Target, a VOC domain-containing protein from bacteria: MFDHVKFGVSDFAASKAFFVKALEPLGVVVVGEGVPTYGVELCQKDGTVSLILYQTDEKPAHLHIAFVAENRQQVDDFHRLAMEAGAKDNGAPGLRPKYHANYYAAFVIGPDGHNVELVCHKPA
Starting design, a 71-residue minibinder: SVIEPDDEILEVIPVVTKKGRIVIIIKLRIKNGYKAVLILGAGKLAISYTFDTKKELDRYAKRAQKEFENQ

The site on the target combines an exposed strand running from His64 to Val68, the neighbouring strand residues Val5 and Leu63, the N-terminal residues Met1 to His4, the loop from Asp46 to Val49, and a patch formed by Lys98, Tyr99, Tyr103 and Glu117. In the starting design, the binder's fourth strand (Lys44 to Tyr49) lies along the target strand and pairs with it backbone to backbone through Lys44, Ala46 and Ser48. The binder's N-terminal loop (Ser1 to Pro5) covers the tyrosine patch, and Arg21, on its second strand, sits near Phe2 and Asp3. All structures and outcomes described here are computed, not measured, and none of them shows that a design binds in reality.

The first design carries G41N + Y49R, and it underperforms the starting design by a wide margin in silico. In the starting design, the binder's Gly41 only grazes the target's Thr48, while Tyr49, late in the fourth strand, rests on Leu63. With both mutations the model no longer places the binder with confidence. A likely reason is that Arg49 brings a charge to a greasy neighbour, though Asn41 may contribute. The starting design remains the current lead.

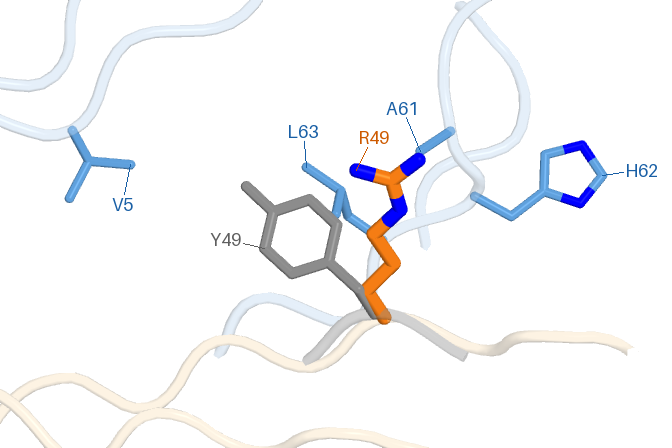
Close-up of Y49R, with the old side chain in gray, the new one in orange and the target's Val5, Ala61, His62 and Leu63 in blue. These views use one predicted model apiece and draw its polar contacts as dashes; the text counts only contacts that most of the models share.

T50E + Q71T comes next, and this design outperforms the starting design in silico. Neither position explains why. Thr50, at the end of the binder's fourth strand, has no steady target contact before or after the change, and at the C-terminus a faint touch between Gln71 and the target's His4 disappears with Thr71. The contacts leave the gain unexplained, and the two mutations cannot be separated. Both are carried forward in the new current lead.

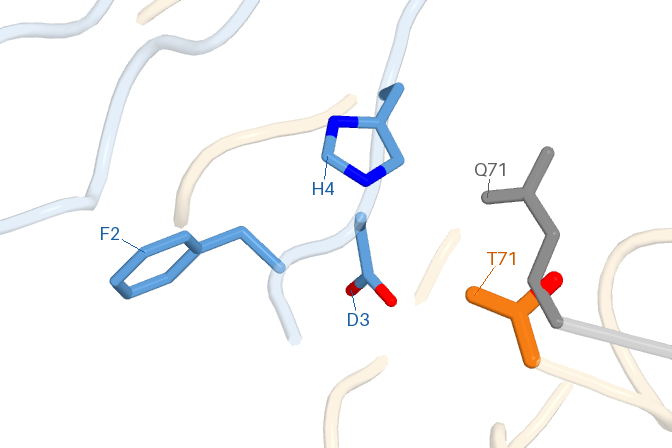
Close-up of Q71T near the target's Phe2, Asp3 and His4.

K44R + Y49E, built on that lead, underperforms it by a wide margin in silico. Lys44 opens the binder's fourth strand, pairing with the target's Val68 through its backbone and lying against that residue; Tyr49 still covers Leu63. Neither contact survives in a pose the model trusts. Arg44 keeps the positive charge, so the likelier problem is Glu49, which sets a negative charge against Leu63. The lead is unchanged.

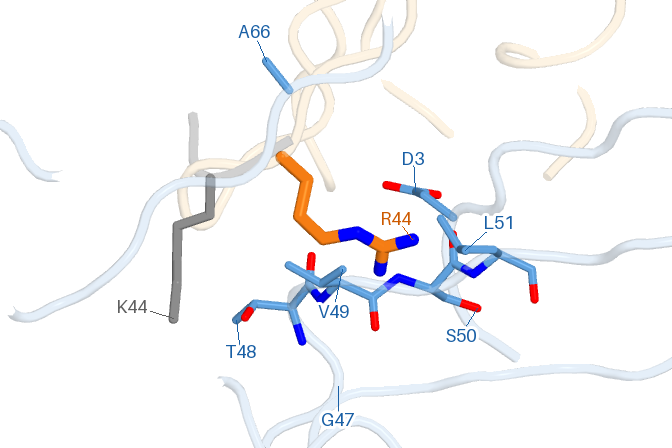
Close-up of K44R, with the variant laid onto the earlier design's pose, beside the target's Asp3, Gly47, Thr48, Val49, Ser50, Leu51 and Ala66.

V2I + A46V also underperforms the current lead by a wide margin in silico. Here the pose holds. In the binder's N-terminal loop, Ile2 keeps Val2's contact with His64 and extends it to Ile65 and Ala66, and Val46 preserves the strand pairing with Ala66. Next door, the backbone of Ser1 trades its hydrogen bond with Glu117 for one with Tyr99. The contacts do not account for so large a predicted loss, and neither mutation is carried forward.

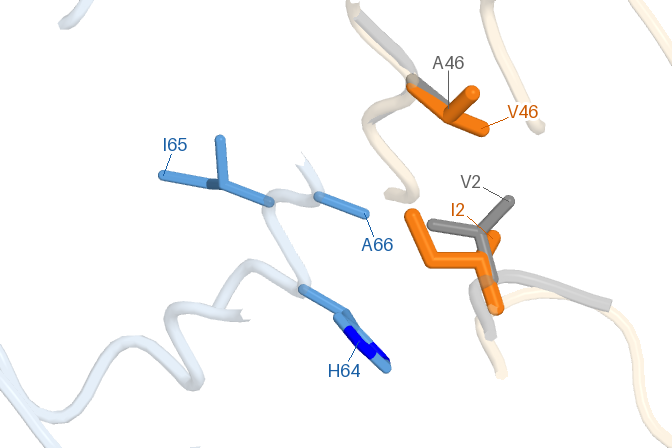
Close-up of V2I and A46V against the target's His64, Ile65 and Ala66.

With V2S + K44S, the design again falls far short of the current lead in silico. Val2 had been resting on His64 and Lys44 had been paired with Val68; with serine at both positions, no reliable pose emerges. Serine is smaller than either residue it replaces, so it probably fills both places less well. The design is set aside.

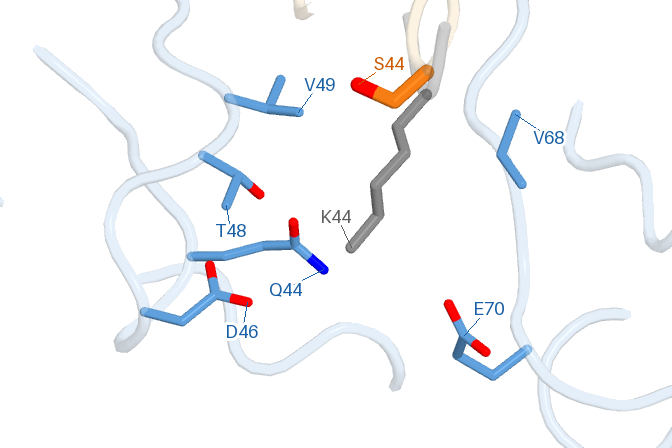
Close-up of K44S near the target's Gln44, Asp46, Thr48, Val49, Val68 and Glu70.

V2H + T71F is another design that underperforms the current lead by a large margin in silico. Thr71, at the binder's C-terminus, has no steady partner to lose, whereas Val2 gives up its contact with the target's His64 as confidence in the pose disappears. Replacing a greasy side chain with a polar ring at position 2 may be the cause, but Phe71 cannot be cleared. The lead stays as it was.

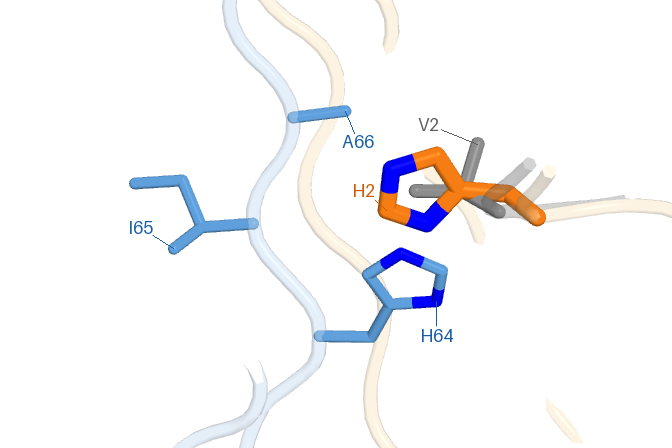
Close-up of V2H facing the target's His64, Ile65 and Ala66.

G41S + K44Q underperforms the current lead in silico, plainly but not drastically. The binding pose survives. Ser41 gains side-chain hydrogen bonds to the backbone of the target's Asp3 and Thr48, and Gln44 keeps both the strand pairing and the contact with Val68. What glutamine lacks is a positive charge for the acidic Glu70, which Lys44 pairs with in the starting design; that may outweigh the new hydrogen bonds. Neither mutation is kept.

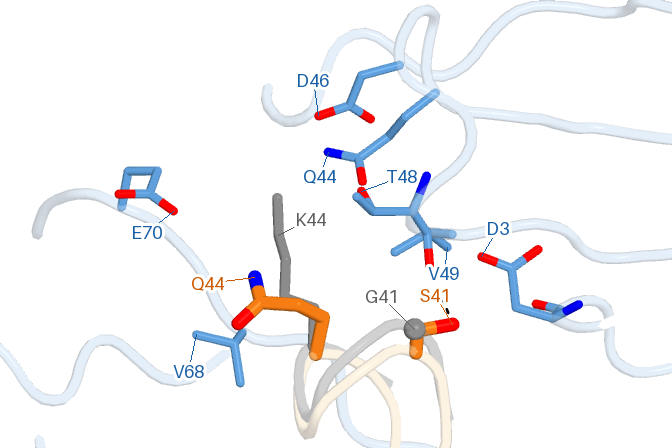
Close-up of K44Q and G41S with the target's Asp3, Gln44, Asp46, Thr48, Val49, Val68 and Glu70.

S1E + V2P, two changes at the very start of the binder, underperforms the current lead by a wide margin in silico. Ser1 lies against Tyr99 and Tyr103 and makes backbone hydrogen bonds to His64, Tyr103 and Glu117, while Val2 covers His64. The model has no dependable placement for the altered loop. Glu1 would bring a negative charge close to the target's own Glu117, a plausible source of repulsion. The lead does not change.

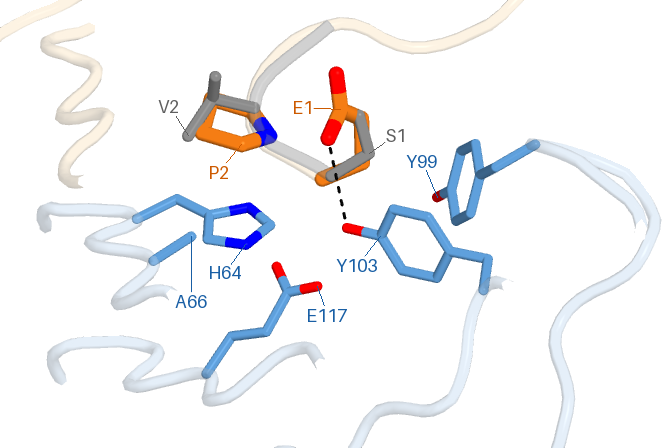
Close-up of S1E and V2P beside the target's His64, Ala66, Tyr99, Tyr103 and Glu117.

V2A + R21L keeps its pose, yet it too underperforms the current lead by a wide margin in silico. Leu21, on the binder's second strand, still lies against Asp3 as Arg21 did. At position 2, the firm contact with His64 fades to a light touch on His64 and Glu117, probably because alanine is too small to fill the space. The loss of arginine's charge could also matter, and the pair is dropped.

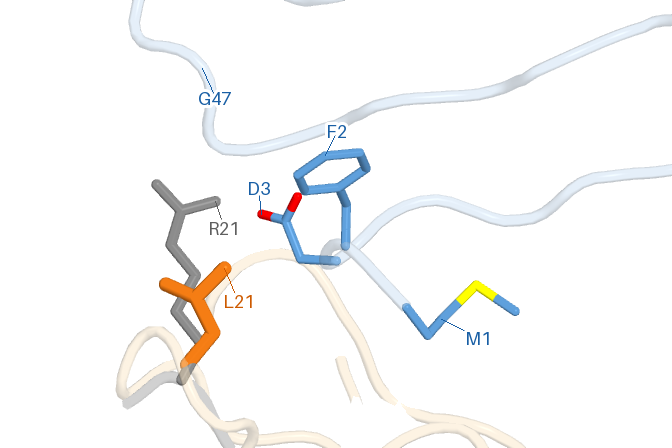
Close-up of R21L near the target's Met1, Phe2, Asp3 and Gly47.

V23L + K44I underperforms the current lead, again by a large margin in silico. Val23, on the binder's second strand, only brushes Asp3, so Lys44 has more to lose: its pairing and side-chain contact with Val68 are no longer modelled with confidence. Isoleucine is greasy and uncharged, which probably suits the acidic surroundings of Asp46 and Glu70 poorly. The lead is retained.

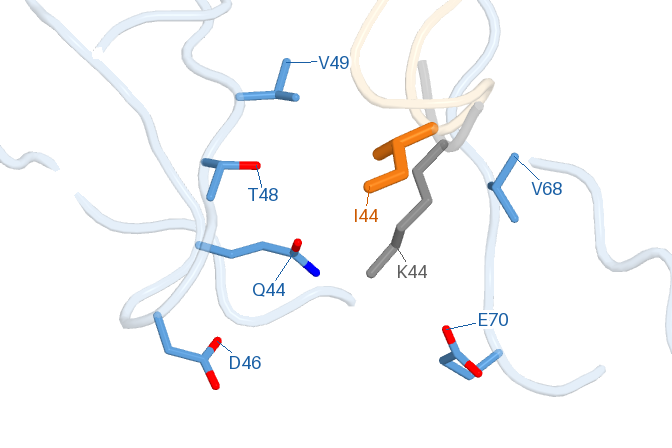
Close-up of K44I among the target's Gln44, Asp46, Thr48, Val49, Val68 and Glu70.

S1T + S48N is a modest change on paper, but the design underperforms the current lead by a wide margin in silico. Ser1 had been anchored to the tyrosine patch, and Ser48, in the binder's fourth strand, had been paired with His64 through its backbone. Neither arrangement is recovered with confidence. Asn48 is bulkier than serine and may crowd the paired strands, although Thr1 is not excluded as the cause. Neither mutation is kept.

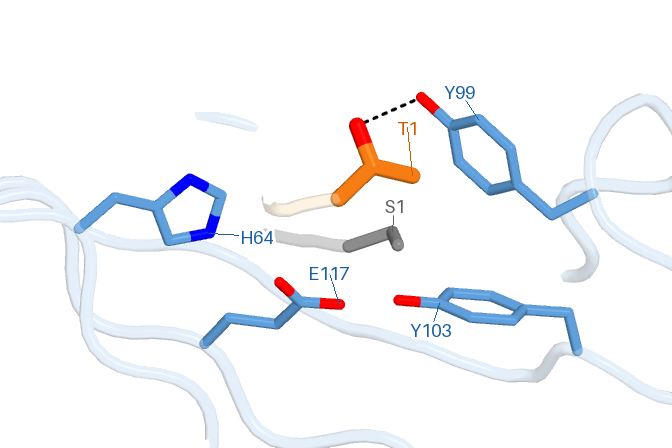
Close-up of S1T with the target's His64, Tyr99, Tyr103 and Glu117.

T17R + S48Y likewise underperforms the current lead by a large margin in silico. Thr17, on the binder's first strand, makes only passing contact with Asp3, and Ser48 pairs with His64 through its backbone. With the new residues, the modelled complex loses its definition. The much larger Tyr48 is the more likely culprit, since an arginine near Asp3 should be acceptable on charge alone. The lead stands.

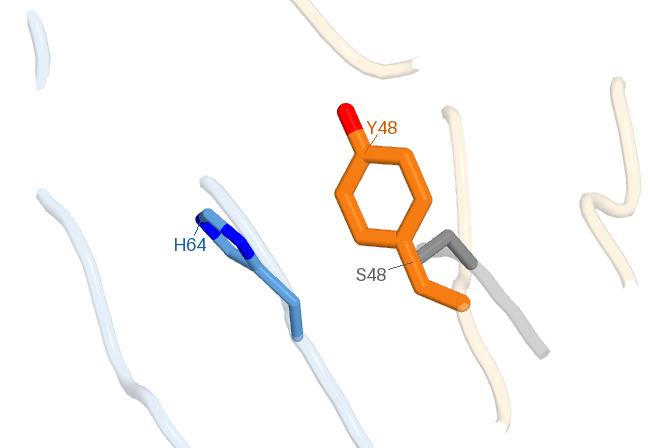
Close-up of S48Y facing the target's His64.

R21Y + S48E leaves the design far behind the current lead in silico. Arg21 had been lying against the target's Asp3, and Ser48 had been holding its strand pairing with His64; the prediction supports neither any longer. Tyr21 removes a positive charge beside an acidic residue, which may weaken that edge, but Glu48 changes at the same time and the blame cannot be divided. Both are discarded.

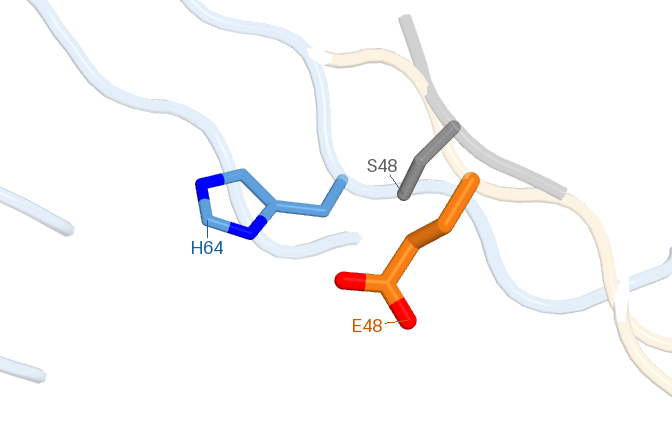
Close-up of S48E near the target's His64.

K44P + S48A changes two of the strand-pairing positions at once, and the design underperforms the current lead by a wide margin in silico. The backbone bonds from Lys44 to Val68 and from Ser48 to His64 are both lost from any trustworthy pose. Proline has no backbone N–H and generally fits badly in a paired strand, so Pro44 is the natural suspect. The lead is not replaced.

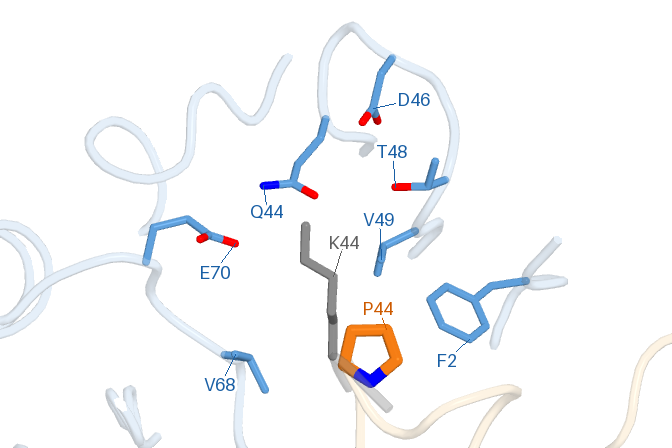
Close-up of K44P with the target's Phe2, Gln44, Asp46, Thr48, Val49, Val68 and Glu70.

T17K + L45E underperforms the current lead by a large margin in silico. Leu45, on the binder's fourth strand, nestles among the target's Val5, Val49 and Phe67, while Thr17 only skims Asp3. The model finds no convincing pose for the changed binder. A negative charge among such greasy neighbours is the probable reason, with Lys17 a lesser possibility. The design goes no further.

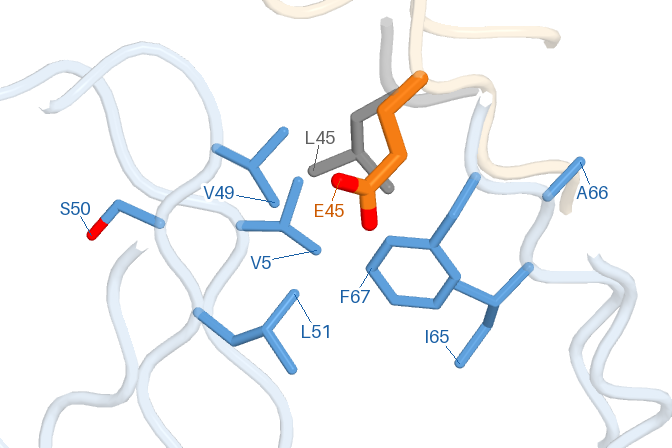
Close-up of L45E, with the variant laid onto the earlier design's pose, near the target's Val5, Val49, Ser50, Leu51, Ile65, Ala66 and Phe67.

K44S + Y49H, another pair on the fourth strand, underperforms the current lead by a wide margin in silico. Lys44's hold on Val68 and Tyr49's contact with Leu63 both drop out of confident prediction. Ser44 is short and uncharged, so it cannot answer the acidic residues nearby as lysine can, but His49 may share the blame. The lead holds.

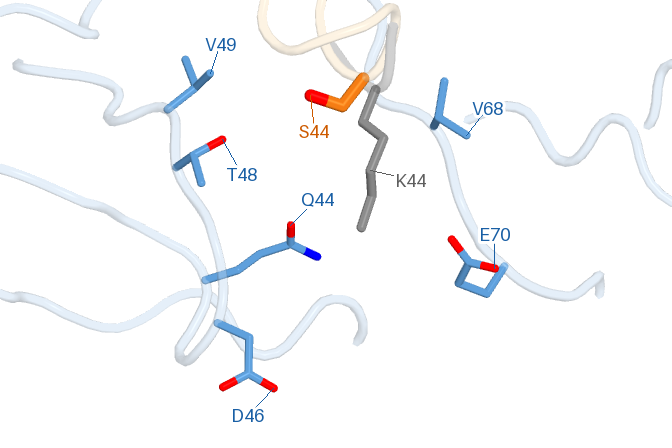
Close-up of K44S beside the target's Gln44, Asp46, Thr48, Val49, Val68 and Glu70.

R21Y + L45H also lands far below the current lead in silico. Arg21's contact with Asp3 and Leu45's place among Val5, Val49 and Phe67 are no longer reliably modelled. Histidine is more polar than leucine and probably sits poorly in that greasy setting, though Tyr21 arrives with it. Neither change is adopted.

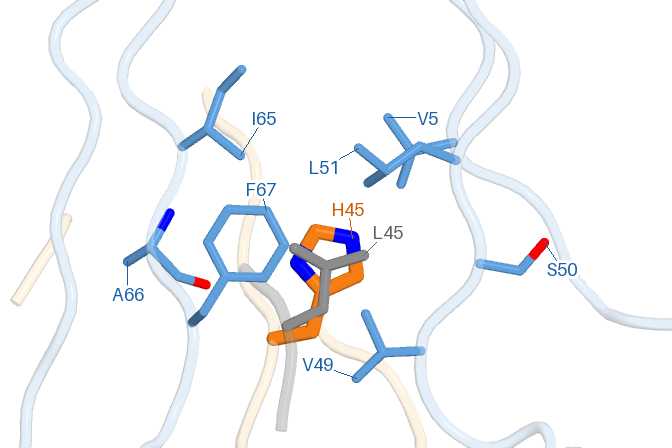
Close-up of L45H, with the variant laid onto the earlier design's pose, near the target's Val5, Val49, Ser50, Leu51, Ile65, Ala66 and Phe67.

S48A + Y49Q outperforms the current lead in silico and replaces it. Ala48 keeps the backbone pairing with His64, which does not depend on serine's hydroxyl. Gln49 still covers Leu63 and now also touches Ala61. Glutamine is polar but uncharged, which may be why this spot accepts it; how much each mutation contributes remains unknown.

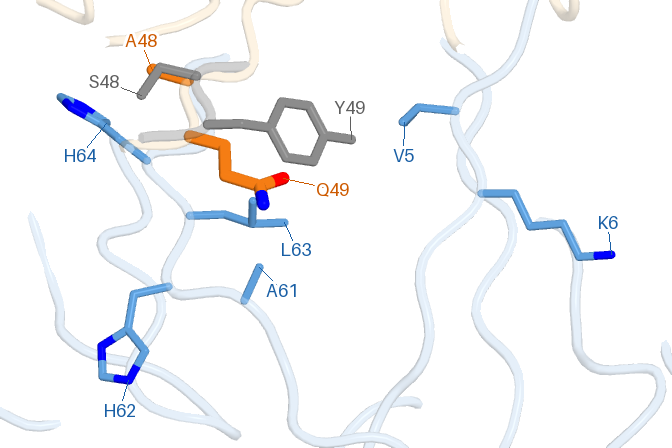
Close-up of Y49Q and S48A with the target's Val5, Lys6, Ala61, His62, Leu63 and His64.

The best design overall therefore combines T50E, Q71T, S48A and Y49Q, and it outperforms the starting design by a wide margin in silico: SVIEPDDEILEVIPVVTKKGRIVIIIKLRIKNGYKAVLILGAGKLAIAQEFDTKKELDRYAKRAQKEFENT

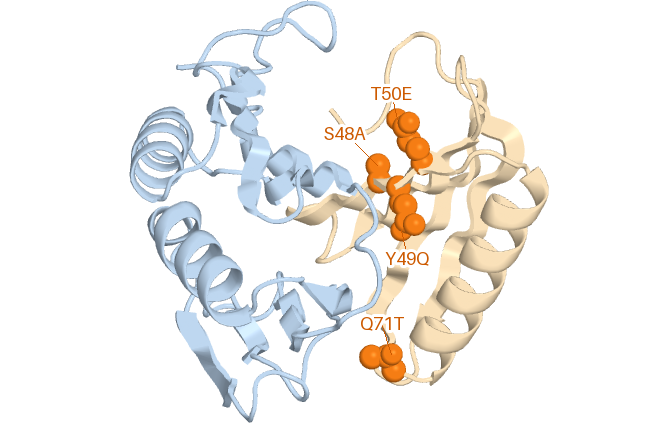
The whole complex, with the target in pale blue, the binder in pale orange, and the side chains changed by S48A, Y49Q, T50E and Q71T as orange spheres.

In its predicted interface, the fourth strand still pairs with Val68, Ala66 and His64, and Lys44 forms salt bridges with Asp46 and Glu70. Arg21's side chain hydrogen-bonds to the backbone of Met1 and lies against Asp3. At the other end, Glu4 forms a salt bridge with Lys98, and Ser1 and Pro5 cover the tyrosine patch.

Taken together, the predictions favor a binder strand that pairs cleanly with His64 to Val68 of the target. Position 44 favors lysine: arginine, glutamine, serine, isoleucine and proline all do worse, though always alongside another mutation, and glutamine's loss is the mildest. Position 45 favors a greasy side chain such as leucine against Val49 and Phe67; glutamate and histidine both coincide with large losses. Position 48 favors a small residue. Alanine is accepted with Y49Q but not with K44P, while asparagine, tyrosine and glutamate appear only in failing pairs. Position 49 accepts uncharged glutamine near Ala61 and Leu63, whereas designs with arginine, glutamate or histidine there fall well behind.

Away from that strand, position 2 favors valine against His64, since isoleucine, alanine, serine, histidine and proline all accompany large losses. Serine at position 1 and arginine at position 21 are also best left alone, on less certain evidence because their replacements never appear by themselves. The changes at positions 50 and 71 help as a pair, for reasons the contacts do not reveal. What the predictions advise against is charge beside Leu63 or in the greasy pocket around Leu45, bulk at position 48, and proline where the strands pair.